# Point mutations in a minibinder against a Deinococcus DUF7669 domain-containing protein

Target, the DUF7669 domain-containing protein from Deinococcus: MTCRDEILSVIRRLIQDRPDGEFGLSEVIQAMRTERSPYHKGTIMSYITSFMCANAPSARYRKYNDLERVGRGRYRLREPHWLPS

Starting binder: SEVERRILEAVDQFLDILEEWEEEEEEEPPNPAAAPAERELSAEILYYARRLKDLKRRYGPEGLANPEIRAEFAAALEAGERYLGAMLEYPDQ

This is the structural model for those sequences.
């Protein structure tokens, strides 16, 4: 399981009962630590804030379009919302 | 000019994200399990974020009219973004 896959799995669980689909960077870090993820905080942060974020500040480092930054420390999942409903 | 505005916007966005990183580091004690290479990359990213803050504080947005000052902003921004990109390659394996 890749770092991106673990992050997405955690995010889907976090937002399951959230009407706005929003989550916090800190929430993902804590959830991954609780699940004994092998990835370190700096790696998780770089994926969420930049590599996975469609509106990251530099297009050079955007690799995926999974997330959208909606505020300081606040993100939203861009993926289809009805899976798995 | 348009270049000056784009540099300032990129600097502001980069700093906003790195303030988020700094808040996470302050809220949680240093984790000794962090890999040395990842710690080095994170330290470099934060170093250049701090340098950009210092340049902004010292010269303000008006300093971007001076091509020498503009080059300092661009160089620091490029370095910080380069280290951020290196994080992508490290954790995939």

No binding was measured, and every structure and outcome below is a computational prediction.

## Helices 1, 2 and 4 of the binder

In trial 1, with I17→Y + E81→V in place, the binder was predicted to hold the target more loosely than the starting design did. The pair put a bulky aromatic ring on helix 1 and removed a charge from helix 4. Neither design had a reliable placement on the target, so contacts could not explain the decline. The starting design remained the running best.

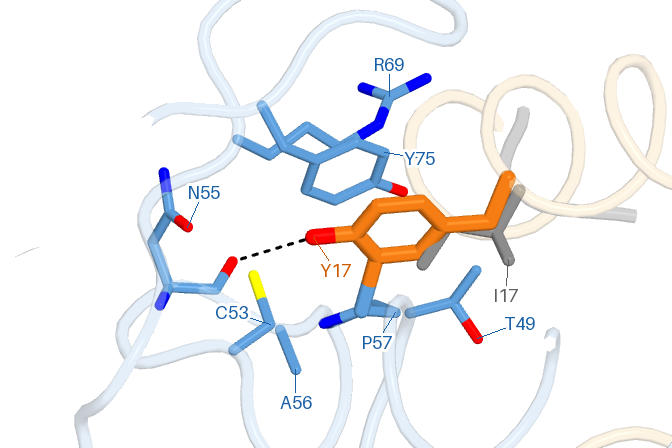
I17→Y near target T49, P57 and R69, with the old side chain in gray, the new one in orange and target residues in blue. The close-ups each come from a single predicted structure, whose polar contacts are dashed; only those that persist from model to model count as bonds in the text.

Trial 2 introduced F14→Y + E38→W, and predicted binding went down. A hydroxyl was added to a ring on helix 1, and a large indole replaced an acid on helix 2. The binder's position stayed uncertain, and neither mutation could be singled out. Both were dropped.

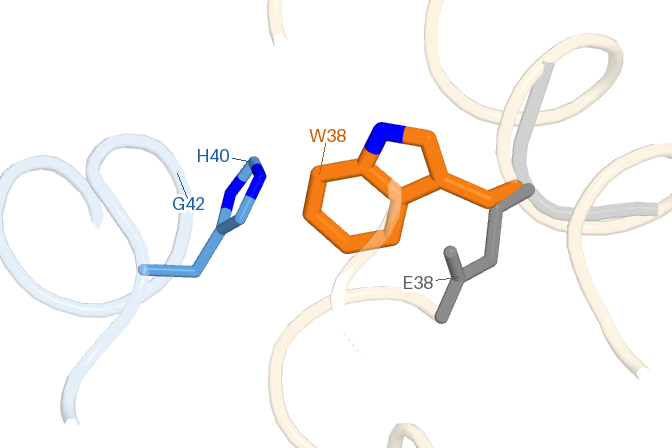
E38→W with target H40 and G42, the old binder superimposed on the new pose.

In trial 3, E23→M + E81→D destabilized the modelled complex. Methionine removed a charge from helix 1, while aspartate kept the charge on helix 4 but shortened its reach. Aspartate is also a poorer helix former than glutamate, although without a dependable pose the cause remained open. The pair was discarded.

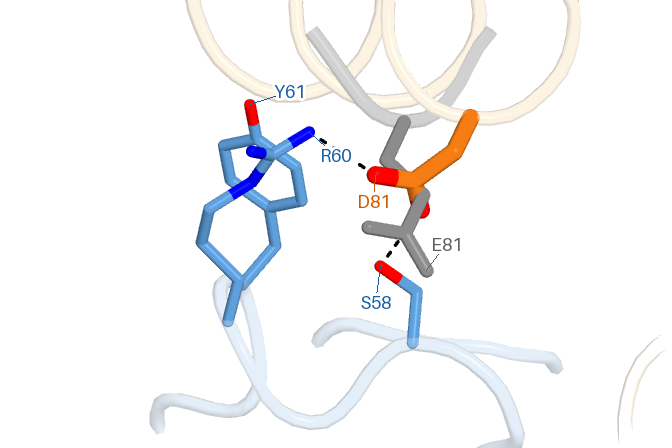
E81→D with target S58, R60 and Y61.

With I17→M in trial 4, the binder was expected to bind about as before. Exchanging a branched hydrophobic side chain on helix 1 for a flexible one produced no well-defined interface, and isoleucine was retained.

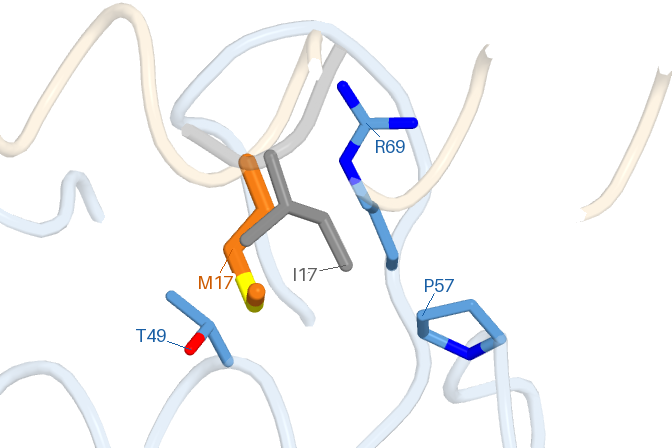
I17→M with target T49, P57 and R69.

For Q13→L in trial 5, computed binding showed no clear movement. Leucine made this part of helix 1 more hydrophobic, but the binder still lacked a settled position, and the mutation was not kept.

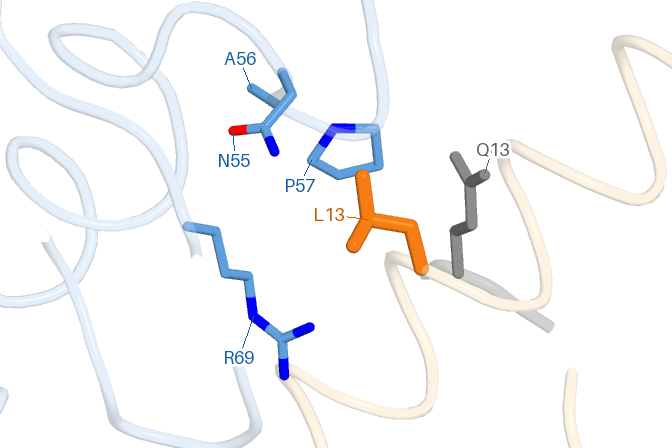
Q13→L with target N55, A56, P57 and R69.

In trial 6, E81→Y + M87→F left the predicted stability of the complex essentially unchanged. Aromatic rings offer broad surfaces for packing, yet adding these to helix 4 did not establish a trustworthy pose. Neither was carried forward.

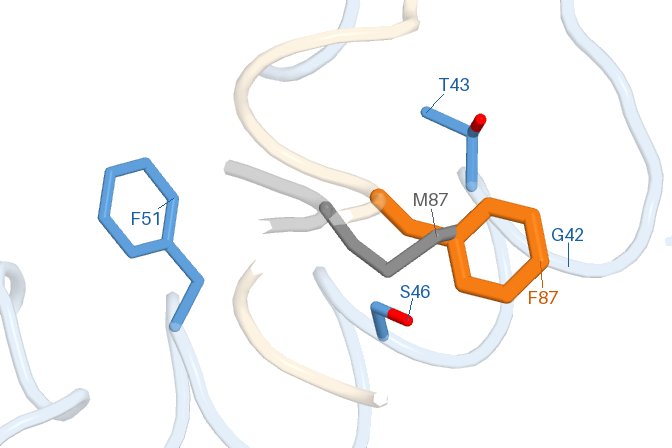
M87→F with target G42, T43, S46 and F51.

Once E24→A + E25→P was introduced in trial 7, predicted binding was much as before. The pair removed negative charge from the acidic end of helix 1 and inserted a proline, which tends to interrupt a helix. No contacts could be assigned with confidence, and the starting design was still the running best.

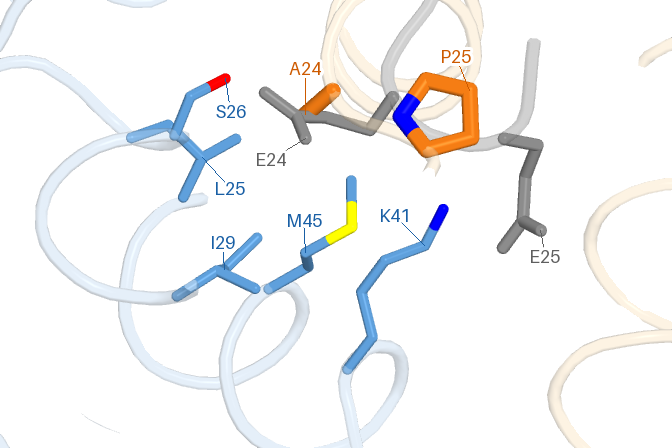
E24→A + E25→P with target L25, S26, I29, K41 and M45.

## Helix 4 and the end of helix 1

Trial 8 made the mutation L88→G, and predicted binding went up. The binder now had a credible pose, in which G88 on helix 4 only grazed target T43, S46, Y47 and F51. Because glycine has no side chain to pack, the likely benefit was clearance: leucine may have kept the helix from approaching this surface. The variant became the running best.

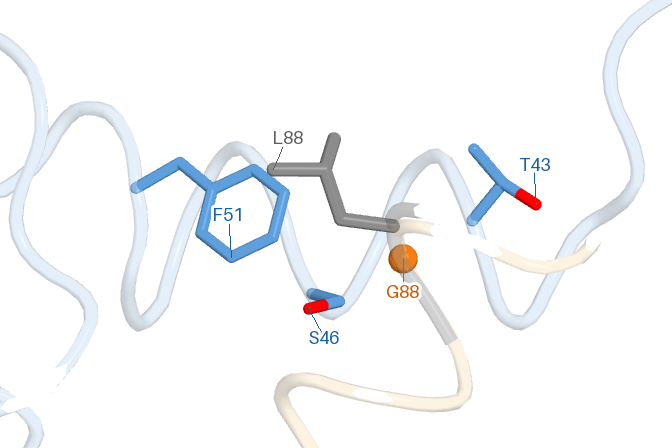
L88→G with target T43, S46 and F51, the old binder superimposed on the new pose.

In trial 9, E28→Q + L84→I made little difference to the modelled complex. In the binder's loop after helix 1, E28 had formed a salt bridge with target R33, and the neutral glutamine formed a hydrogen bond instead. On helix 4, I84 reproduced leucine's packing and backbone hydrogen bond with target S46. Binder A10 lost touch with target P57. These conservative exchanges largely preserved existing interactions and were not kept.

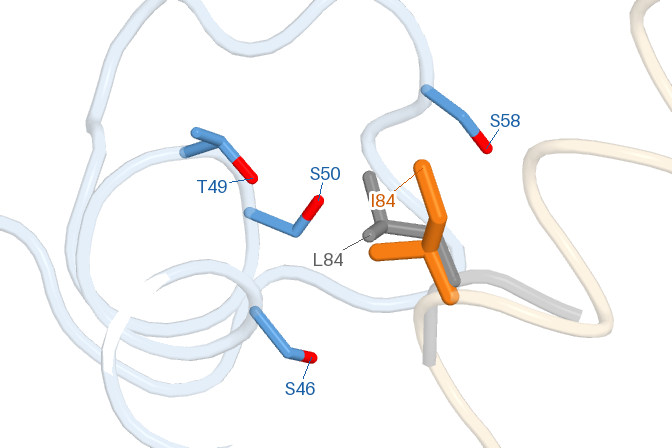
L84→I with target S46, T49, S50 and S58.

With E24→Q in trial 10, the binder was predicted to bind about as well as the running best. E24 on helix 1 had rested against target I29 and K41, whereas glutamine lay against target S26 and I29, and binder E25 picked up a salt bridge to target K41. The charge at position 24 thus appeared dispensable, but a polar side chain of the same size offered no advantage and was not adopted.

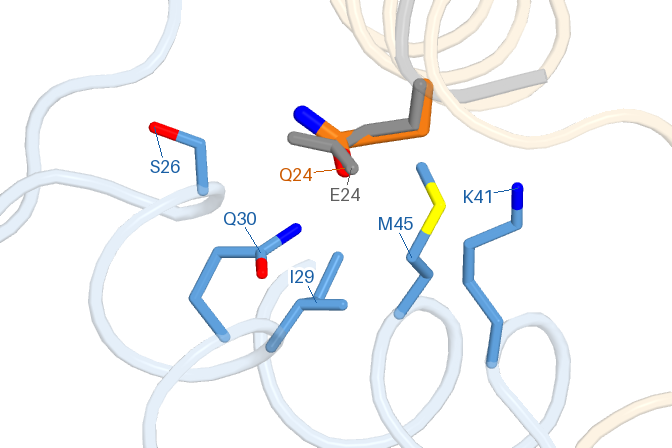
E24→Q with target S26, I29, Q30, K41 and M45.

For R82→M + Y90→N in trial 11, computed binding stayed roughly level. Both lay on helix 4, where M82 packed against target Y61 as arginine had, while N90 gave up tyrosine's contact with target H40 and found no steady partner. Binder P91 gained packing with target C3, Y39 and T43. However, binder E89 lost its contact with target F51 and its salt bridge to target K63, and binder A10 left target P57. Gains and losses may have cancelled, and the pair was set aside.

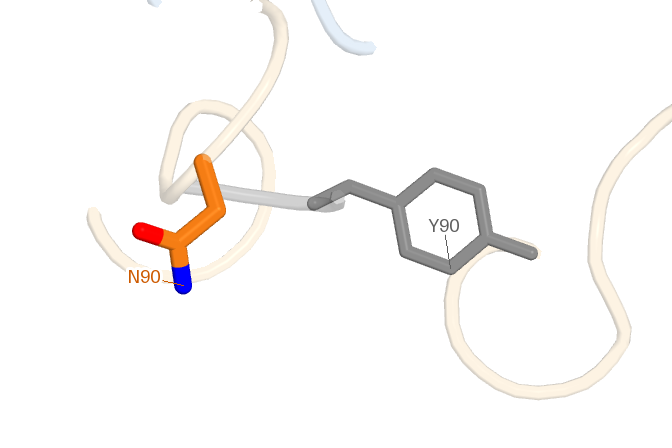
Y90→N, with the old binder superimposed on the new pose and no target residue near enough to be drawn.

In trial 12, E20→Y + E24→I stabilized the predicted complex. On helix 1, E20 had contacted target L25 and G73, and tyrosine lay against target R72 and G73. Position 24 went from touching target I29 and K41 to packing among target L25, I29 and M45, a nonpolar patch that plausibly suited isoleucine better than glutamate.

The pose also shifted. Binder I17 gained packing with target P57 and Y61, and binder E19 formed a salt bridge with target R69, while binder A10, Q13 and D16 lost contact with target P57, R69 and R72, respectively. This trial alone could not divide the credit between the mutations, and both entered the running best.

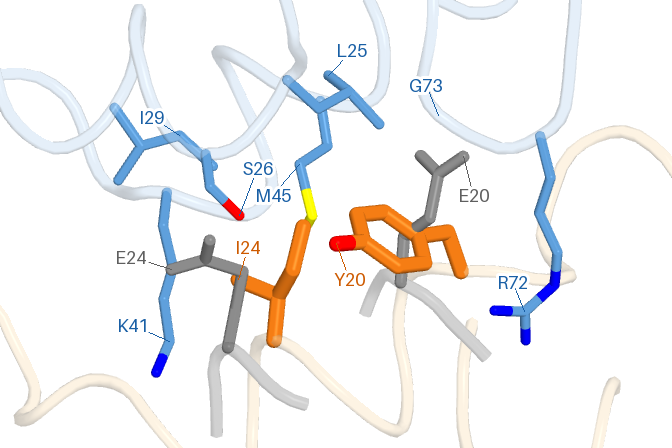
E20→Y + E24→I with target L25, S26, I29, K41, M45, R72 and G73.

## Helix 1 and the adjoining loop

Once I17→L was made in trial 13, the binder was predicted to bind far more loosely. I17 had packed against target P57 and Y61, and with leucine the binder no longer had a reliable pose. The residues are isomers, so the loss suggested a need for isoleucine's shape, with its branch close to the backbone. Tyrosine and methionine had not helped here either, though both were tried before a pose had emerged. I17 stayed.

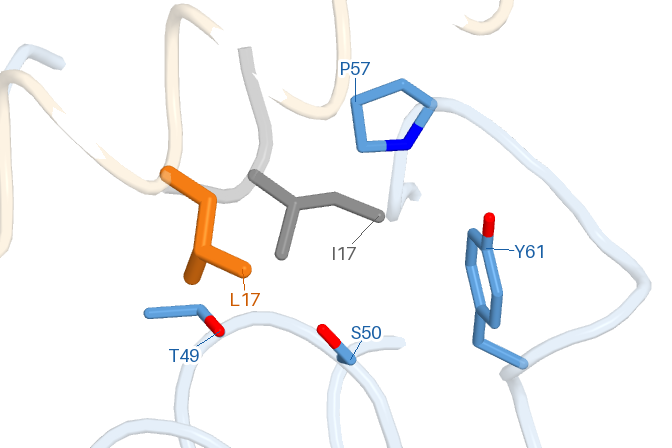
I17→L with target T49, S50, P57 and Y61, the variant superimposed on the earlier design's pose.

Trial 14 introduced P29→E + A33→I into the loop, and predicted binding fell steeply. The backbone of binder P29 had accepted a hydrogen bond from target R33, and binder A33 had lightly brushed target P38. The variant could not be placed with confidence. Losing proline's rigidity may have loosened the loop, or isoleucine may have crowded it, but the effects were not separated. Both mutations were rejected.

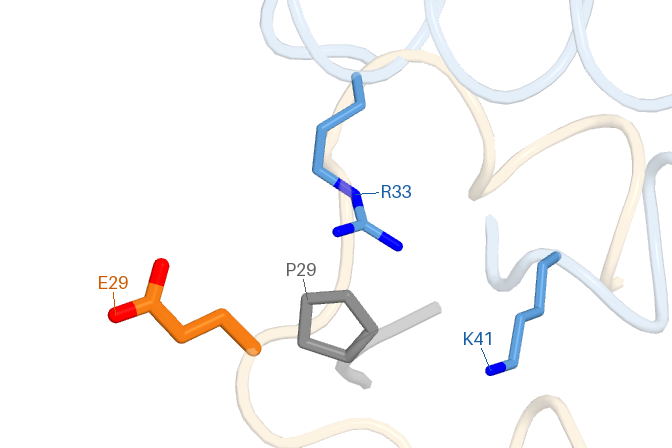
P29→E with target R33 and K41, the variant superimposed on the earlier design's pose.

In trial 15, E28→V stabilized the modelled complex. Valine gave up glutamate's hydrogen bond to target Q30 but kept both the packing and the backbone hydrogen bond with target K41. Elsewhere, binder N31 came to rest against target R33, and binder D92 formed a salt bridge with target K63. Since the neutral glutamine had brought no gain in an earlier pair, removing the charge was probably not the whole explanation; a compact, branched residue may have steadied the loop. V28 joined the running best.

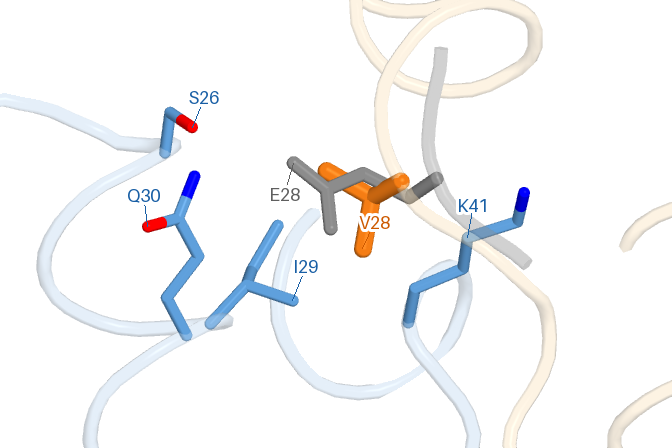
E28→V with target S26, I29, Q30 and K41.

With the reversion Y20→E in trial 16, the binder was expected to bind much more weakly. Tyrosine had packed against target L25, R72 and G73, and glutamate retained only L25 and G73. The pose shifted, separating binder N31 from target R33 and S37, and binder E38 from target Y39. New contacts of binder D16, V28 and E78 with target R72, R33 and R60, respectively, did not compensate.

This reversion isolated position 20 and supported a major role for Y20, which was retained. Although glutamate might seem the natural partner for an arginine, target R72 apparently favored a broad ring to lie against.

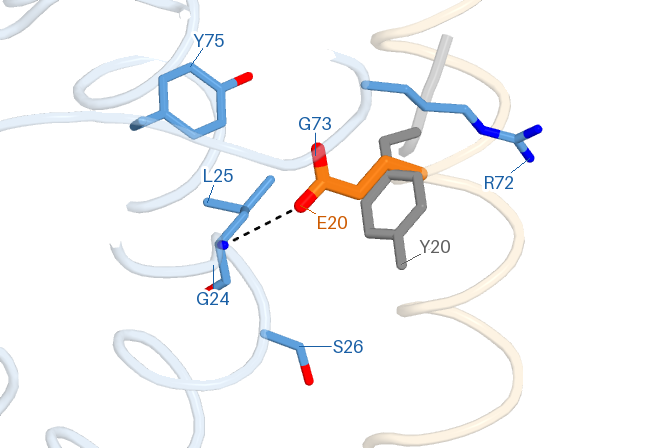
Y20→E with target G24, L25, S26, R72, G73 and Y75.

## Helix 4 and neighboring helices

For L84→H in trial 17, predicted binding moved downward. Histidine kept leucine's packing against target S46, F51 and Y61 and added a hydrogen bond to target S50. That bond may not have repaid the cost of burying a polar ring beside aromatic residues, a reading consistent with the earlier tolerance of isoleucine. L84 was kept.

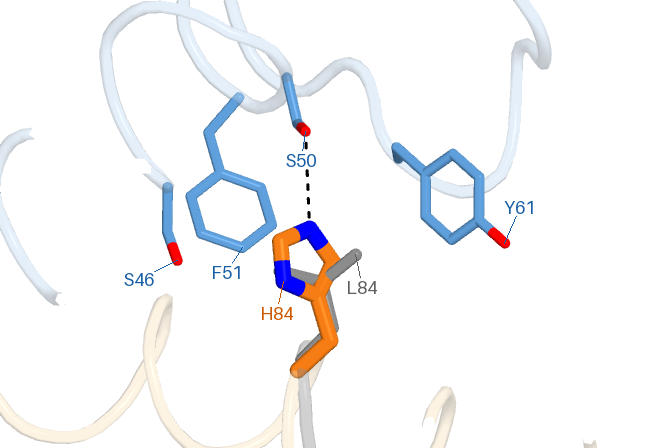
L84→H with target S46, S50, F51 and Y61.

In trial 18, D16→E + M87→L made the computed complex more stable. On helix 1, the longer E16 preserved aspartate's salt bridge with target R69 and also reached target P57. On helix 4, L87 kept methionine's contact with target T43 but not with S46, and binder P91 gained packing against target C3. Glutamate's reach and helix preference, or leucine's lower flexibility, could have contributed, but neither mutation was tested alone. Both were carried forward.

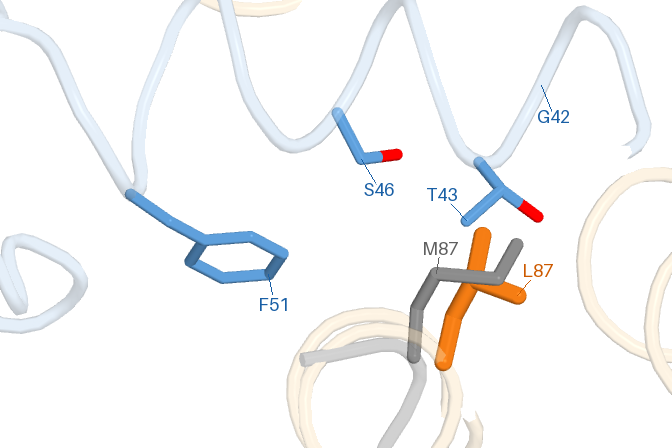
M87→L with target G42, T43, S46 and F51.

Once S42→N + P91→G was introduced in trial 19, the binder was predicted to bind far more tightly. On helix 2, S42 had formed a hydrogen bond with target H40. Asparagine instead packed against target H40 and G42 and hydrogen-bonded to both the backbone and side chain of target T43. On helix 4, G91 exchanged proline's packing against target C3, Y39 and Y47 for a backbone-to-backbone hydrogen bond with target C3.

Binder D92 also gained hydrogen bonds to target Y47 and Y64, and binder Y20 bonded to the backbone of target G73. Asparagine's amide and glycine's freedom of movement may both have improved the polar fit, though their shares were unresolved. The variant became the running best.

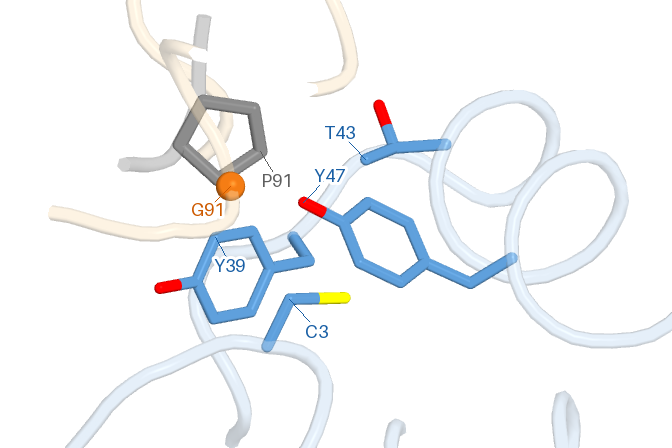
P91→G with target C3, Y39, T43 and Y47.

## What the target wants from a binder

The best design overall carried D16→E + E20→Y + E24→I + E28→V + S42→N + M87→L + L88→G + P91→G. It had a confidently modelled interface and far better predicted binding than the start.

Its sequence: SEVERRILEAVDQFLEILEYWEEIEEEVPPNPAAAPAERELNAEILYYARRLKDLKRRYGPEGLANPEIRAEFAAALEAGERYLGALGEYGDQ

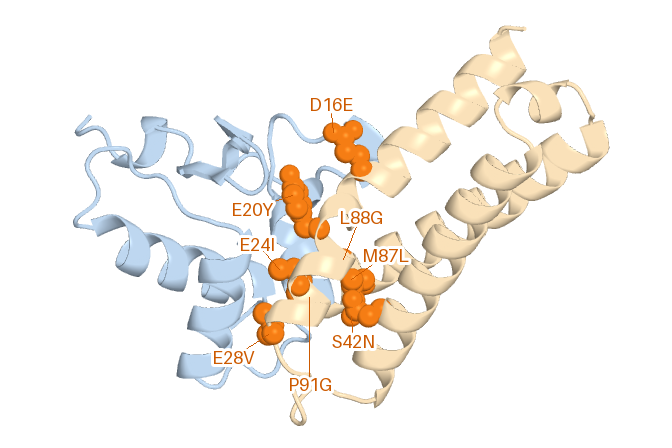
The whole final complex, with the target in pale blue, the binder in pale orange and side chains that differ from the start as orange spheres.

On binder helix 1, the predictions favored isoleucine at 17 against target S50, P57 and Y61, and tyrosine at 20 against target L25, R72 and G73. In the loop, they favored a compact valine at 28 beside target I29 and K41. On helix 4, they favored an aliphatic residue at 84 against target F51 and Y61, and glycine at 88, whose backbone bonded to target Y47 and K63. Binder E16, I24, N42, L87 and G91 were favored only as members of pairs.

In the final model, binder E23, E25 and E81 formed salt bridges with target R72, K41 and R60, respectively, and binder E89 and D92 paired with target K63. Even so, the predictions argued against matching charges at the expense of packing. They disfavored glutamate at binder position 20, leucine at 17 or 88, histidine at 84, and the joint replacement of binder P29 and A33 with glutamate and isoleucine.